# Side-chain swaps in a minibinder against a MOSC domain protein

An arginine at the end of a glycine-rich stretch of loop, offering both its charged side chain and its backbone to a partner, was the most distinctive residue of the site. The target was a MOSC domain-containing protein from Sphingomonadales, possibly a single domain of it, and the binder was a helical miniprotein of 94 residues. All structures and binding outcomes here were predicted, not measured.

Target sequence: MTGRLLGIARHARPRAPMETVDRVSVTRPLGIQGDHRGAVKPGGRGRRQVTVITRAAWETAMAVLGANELHWSVRRANLLVDGIELPKEPGARLCFAGGVVLEVTGECDPCSRMDDIAPGLMQALTPDWRGGINTRVLAEGDLAIGDEVRIELA

Starting binder: MKYLDPEKLDKILEKGAKSGDLEELMKQIPDYLLSIGISAEELKNNAEDLELAVKNFIEGFKKNKAPKLSKEDRIDDFYNSLDNDADDDAFFGR

Predicted structure:
Amino acid sequence: MTGRLLGIARHARPRAPMETVDRVSVTRPLGIQGDHRGAVKPGGRGRRQVTVITRAAWETAMAVLGANELHWSVRRANLLVDGIELPKEPGARLCFAGGVVLEVTGECDPCSRMDDIAPGLMQALTPDWRGGINTRVLAEGDLAIGDEVRIELA
Amino acid sequence: MKYLDPEKLDKILEKGAKSGDLEELMKQIPDYLLSIGISAEELKNNAEDLELAVKNFIEGFKKNKAPKLSKEDRIDDFYNSLDNDADDDAFFGR
């Protein structure tokens, strides 16, 4: 099954609004270029370097809220993909056309701070991994909007 | 980012998260943070965020069967609980 990369978001500083970009480099130590959150921390190995949500999951959450005007980047995820179902198995891989390979590490759980963005958003994102997945960078490369993405199971 | 002692941090996280003992973690985590150079003023200024982070870490540990995770993954989960969806990494992001 092949999908497409629809969006890339990052933020340079803590608490900064997410900004969307059309293309970006990805490295193993830092994750997405210019993203504050993606660096491997001392003692860790990068369980949440790049977070990924699907268009279908976001649209479902918006339908639950009745809120059609929120941009997907308010989820504060890095990548929006479409045309695939995200794997729920740690070790599964997302392979992008530009050489980037991301390894699934687990669910990206929404927390109560989502409700500061919109009332009920946490609950709308909680079922069925609707909030997305966490990944670590296995292979470096470039991401660009429109890139193909495919799933490789462990 | 301040220099961390991952071995000390993991011992604290594993013991407290396994028991689910919020009070024990809220005693040990501040002492650890002081020992690696975070000031008492920083701890006071972020006390509510720290408590929320510890609660979220304990909850995630239990839900995700985290006892099977490596020590590096447990350490990552703690950092991620500090940098939750609102992305305010006050302790390590300034």

That arginine, target R47, lay between G46 and R48 and faced the binder's acidic fourth helix. Each variant was made from and compared with the reference, the best design up to that point.

## 1. P6→Q/D73→Q

Binder P6 rested on target G43, while D73 formed salt bridges with target R45 and R136 and lay against R47. Modelling suggested that the swaps hindered recognition of the target. The variant could not be placed reliably. Neutral glutamine cannot form salt bridges, a plausible cause, although losing the proline may have contributed.

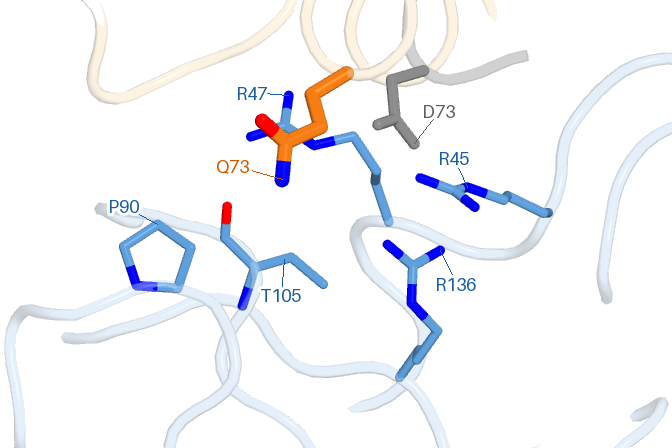
D73→Q near target R45, R47 and R136, with the old side chain gray, the new one orange and target residues blue. In every panel, a dashed line is a polar contact in that particular model; the text follows the consensus of the predictions, so the two can differ.

## 2. D76→Q/D83→Q

Binder D76 hydrogen-bonded to the backbone of target R45, G46 and R47, and D83 paired with target R48. Carrying both glutamines, the binder had a weaker predicted interaction than the reference. No dependable pose emerged. A short carboxylate can gather several backbone NH groups of a loop, a role glutamine probably filled poorly.

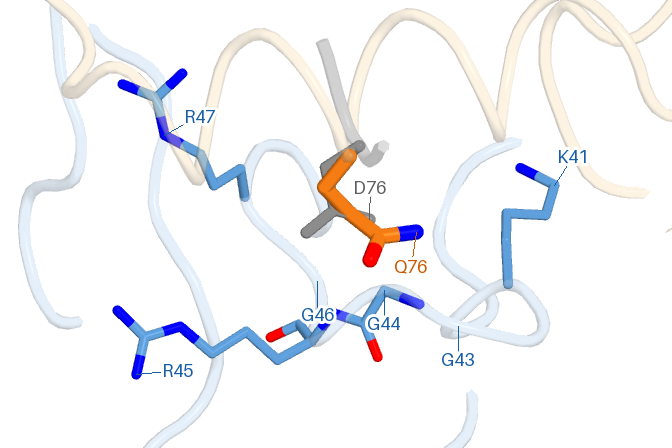
D76→Q beside target G44, R45, G46 and R47.

## 3. M1→F/E72→H

Binder M1 had no lasting contact, whereas E72 lay along target G43, G44 and R45. Predicted affinity worsened, and the binding mode was uncertain. Histidine may have suited this basic loop less well than glutamate, but its effect was not isolated.

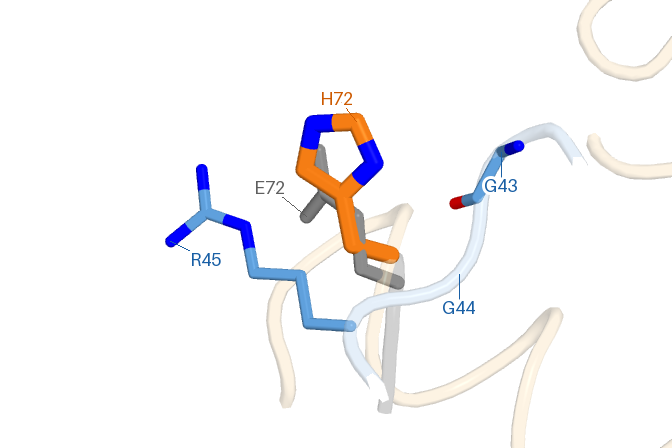
E72→H beside target G43, G44 and R45.

## 4. D73→W/A86→D

These swaps replaced binder D73, the partner of target R45 and R136, and binder A86, which touched target R113. The expected effect on affinity was detrimental. New contacts could not be assigned. Trading a paired charge for a bulky indole was one likely cost.

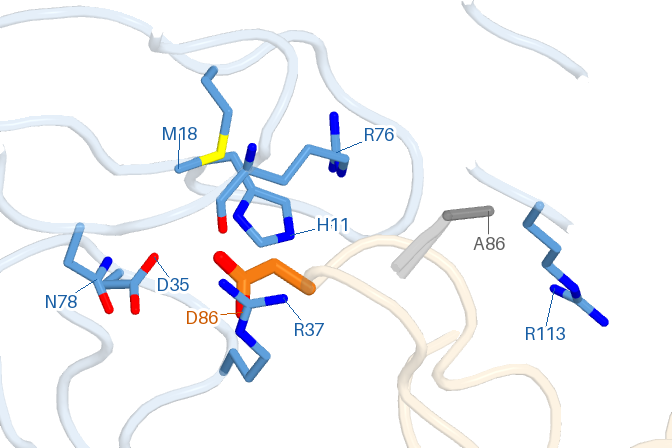
A86→D with target R37, R76 and R113.

## 5. N64→S/E72→D/R94→L

Binder N64 made no steady contact, E72 lined the target's glycine-rich loop, and R94 sat near the like charge of target R15. The model indicated poorer recognition, with no settled pose. Any relief from charge repulsion was apparently outweighed, perhaps by aspartate's shorter reach at position 72.

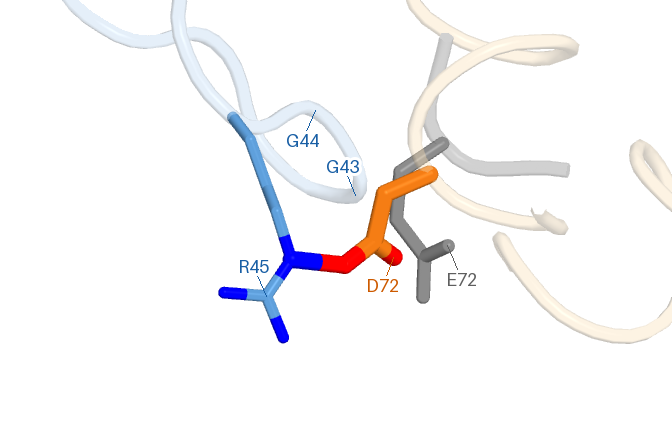
E72→D alongside target G43, G44 and R45.

## 6. D73→N/A86→V/D87→S

Binder D73 bridged target R45 and R136, A86 touched target R113, and D87 bonded to target H11 and R76. With these swaps, the computed interaction was weaker than that of the reference. The variant's position was unresolved. Removing two acids that faced arginines probably eroded charge complementarity.

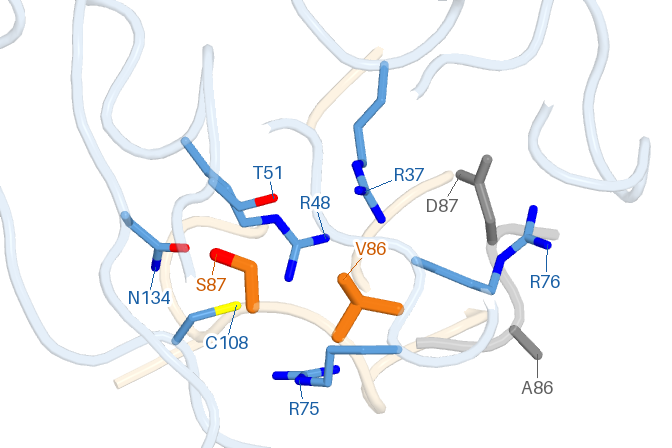
D87→S and A86→V among target R37, R48, R75 and R76.

## 7. L52→F/L69→K

Binder L52 and L69 only grazed target R113 and R47, respectively. Modelled affinity fell, and no trustworthy arrangement was found. Such marginal contacts did not explain the loss, though lysine may have been repelled by the basic site.

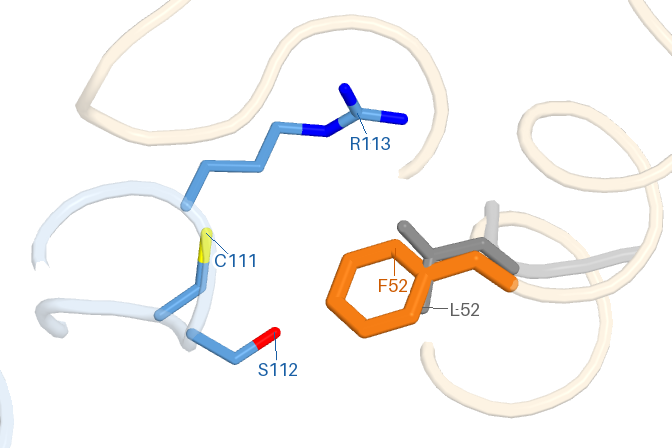
L52→F near target C111, S112 and R113.

## 8. M1→V/D76→E/D77→E

Binder M1 had no regular partner, D76 held the target loop's backbone, and D77 paired with target R47. The predicted effect on affinity was unfavorable. The complex was too uncertain to read. Since charge was preserved, side-chain length may have mattered at one or both acidic positions.

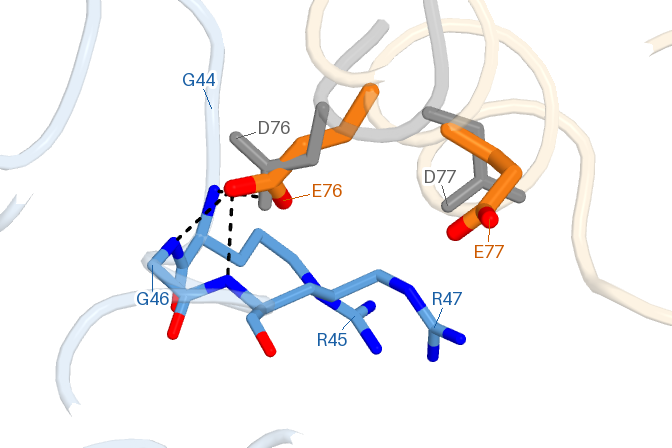
D76→E and D77→E beside target G44 through R47.

## 9. D49→N/S81→F

Binder D49, in the third helix, formed a salt bridge with target R113; S81, in the fourth, had no stable contact. Modelling suggested that the swaps enhanced recognition, and this variant became the reference.

N49 only brushed target R113, and F81 found no consistent partner. The pose shifted, however: binder D77 paired with target R48, while binder D83 and N84 hydrogen-bonded to target H36 and R113, respectively. Binder N84 left target C111, and D85 lost its bridge to target R75. The benefit seemed indirect and could not be credited to either swap alone.

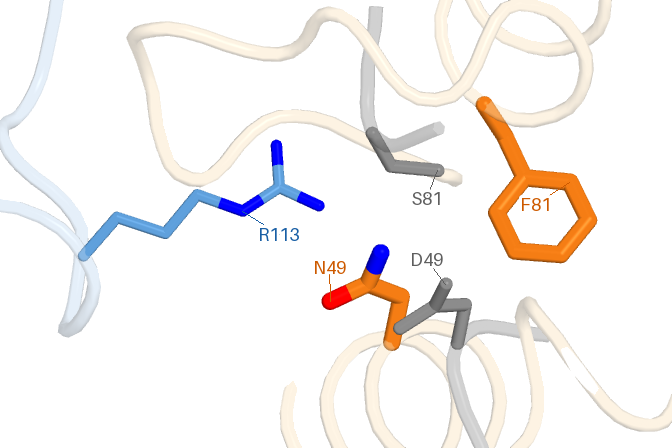
D49→N and S81→F with target R113.

## 10. D73→P/D76→G

In the new reference, binder D73 paired with target R136, and D76 still held the backbone of target R45 through R47. Carrying these swaps, the binder was predicted to interact far more weakly. It took up no reliable position. Both carboxylates were gone, and proline and glycine may also have disrupted the fourth helix.

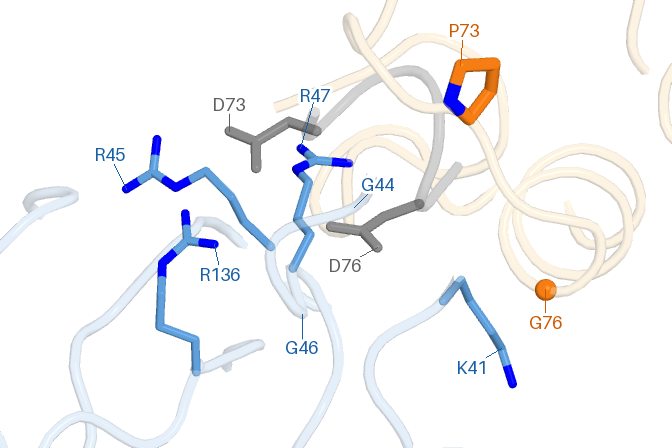
D73→P and D76→G near target R45, G46, R47 and R136.

## 11. E72→T/Y79→F

Binder E72 lay against target G44 and R45, and Y79 against target K41 and P42. Computed affinity dropped sharply, leaving no interpretable contacts. Loss of the long acidic side chain, the tyrosine hydroxyl or both could have been responsible.

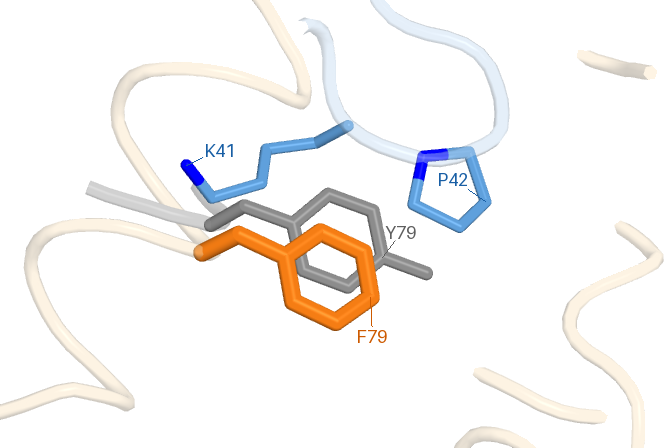
Y79→F beside target K41 and P42.

## 12. D73→K/D88→N

Binder D73 bridged to target R136. Binder D88, just beyond the fourth helix, paired with target R48 and hydrogen-bonded to target N134. The expected effect on affinity was strongly detrimental, and the pose was indeterminate. Reversing one negative charge and removing another probably weakened attraction to the arginines.

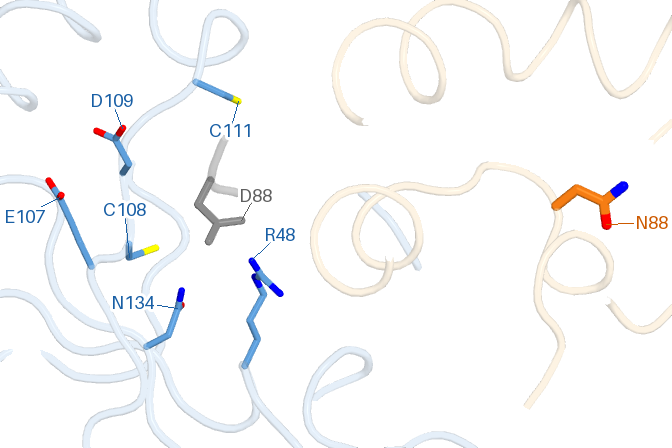
D88→N among target R48, C108, D109 and N134.

## 13. E72→W/D83→V/D88→L

Binder E72 touched target G44 and R45, D83 bonded to target H36, and D88 engaged target R48 and N134. The model pointed to greatly impaired recognition and gave no credible placement. Hydrophobic side chains presumably could not replace the acids' polar interactions.

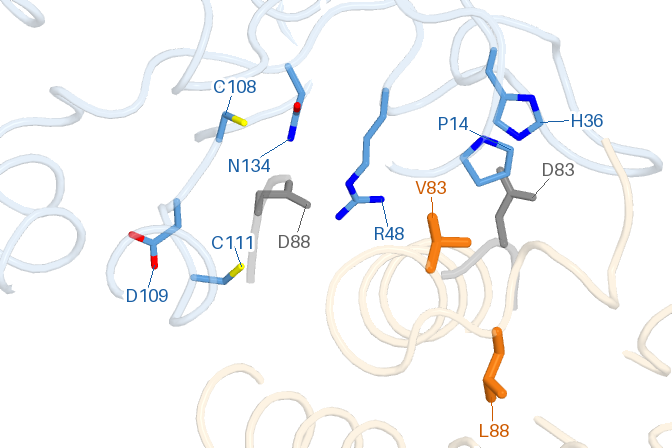
D83→V and D88→L near target H36, R48 and N134.

## 14. N84→Y/D85→L

Binder N84 hydrogen-bonded to target R113. Binder D85 paired with target R76 and also contacted target H11, P14, R15 and R37. With these swaps, the predicted interaction was far stronger than that of the reference, which this variant replaced.

Y84 settled against target C111, while L85 kept no steady contact. The binder moved again, bringing its Y3, P6 and E42 to target K41, P42 and R15, respectively, the last as a salt bridge. The bridges from binder D73 to target R136 and from binder D77 to target R48 were lost. Giving up a well-connected aspartate may have allowed a broader interface, although the two swaps were not tested separately.

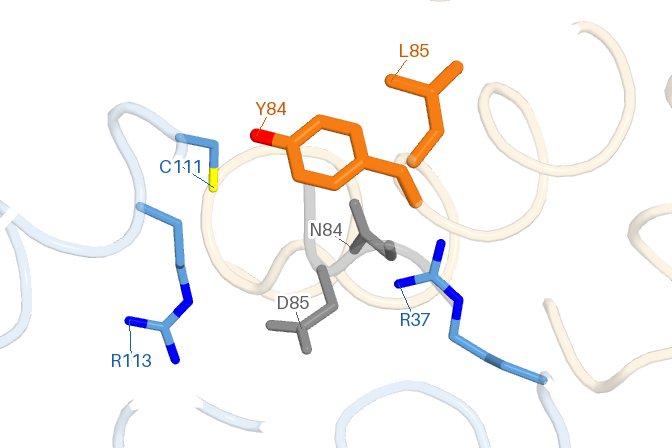
N84→Y and D85→L with target R37, C111 and R113.

## 15. Y84→D/A86→G/D89→P

Binder Y84 touched target C111, A86 contacted target P14 and R15, and D89 lay on target R15 while pairing with R113. Predicted affinity improved, and the swaps were kept.

D84 formed a salt bridge with target R48, G86 retained a backbone hydrogen bond to target R15, and P89 rested on that same arginine. Binder Y32, I36 and I75 gained contacts with target K41, P14 and G44, respectively, while binder N80 lost a hydrogen bond to target R37. The new charge pair and added packing plausibly helped; tyrosine was evidently dispensable at position 84 in this combination.

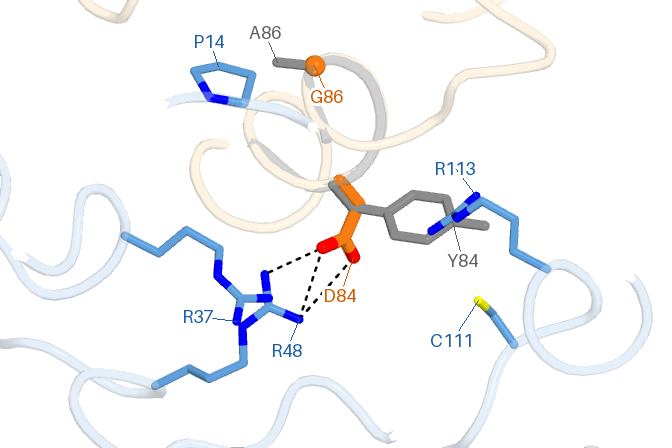
Y84→D and A86→G near target P14, R48 and C111.

## The final design and what the target favored

Variant 15 was the best overall, with far stronger predicted binding than the start. It carried D49→N/S81→F/N84→D/D85→L/A86→G/D89→P.

Final binder: MKYLDPEKLDKILEKGAKSGDLEELMKQIPDYLLSIGISAEELKNNAENLELAVKNFIEGFKKNKAPKLSKEDRIDDFYNFLDDLGDDPAFFGR

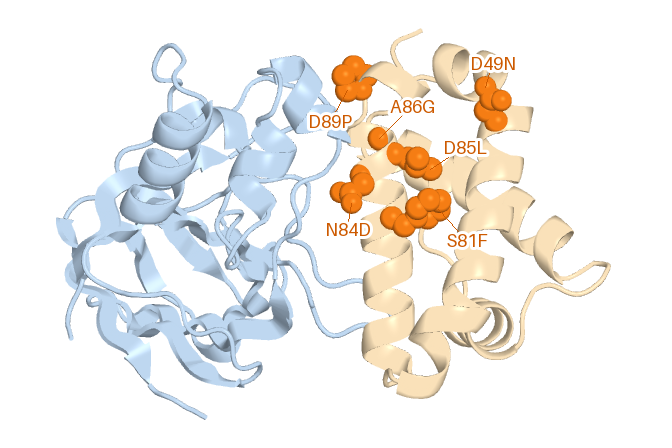
The final complex, with the target pale blue, the binder pale orange and side chains that differ from the start as orange spheres.

The predictions favored an acidic helix laid along the target's glycine- and arginine-rich loop. At its center, binder D76 held the backbone of target R45 through R47, flanked by D73 pairing with target R45 and R136 and D77 with target R47. Binder E72 and Y79 supplied a long acid and an aromatic ring against the same loop. Further out, binder D83, D84, D87, D88 and E42 paired with target K41, R48, R37, R113 and R15, respectively. Aromatic and nonpolar side chains at binder positions 3, 6, 32, 36 and 38 covered target P14, K41 and P42.

The predictions disfavored every variant that altered binder E72, D73 or D76, even swaps between aspartate and glutamate, and both that removed the charge of D88, though other swaps always accompanied these. Not every acid was needed: binder D49 and D85 were replaced in variants that shifted pose and gained predicted affinity. What the predictions favored was carboxylates of suitable length in particular places, supported by nonpolar packing at the rim.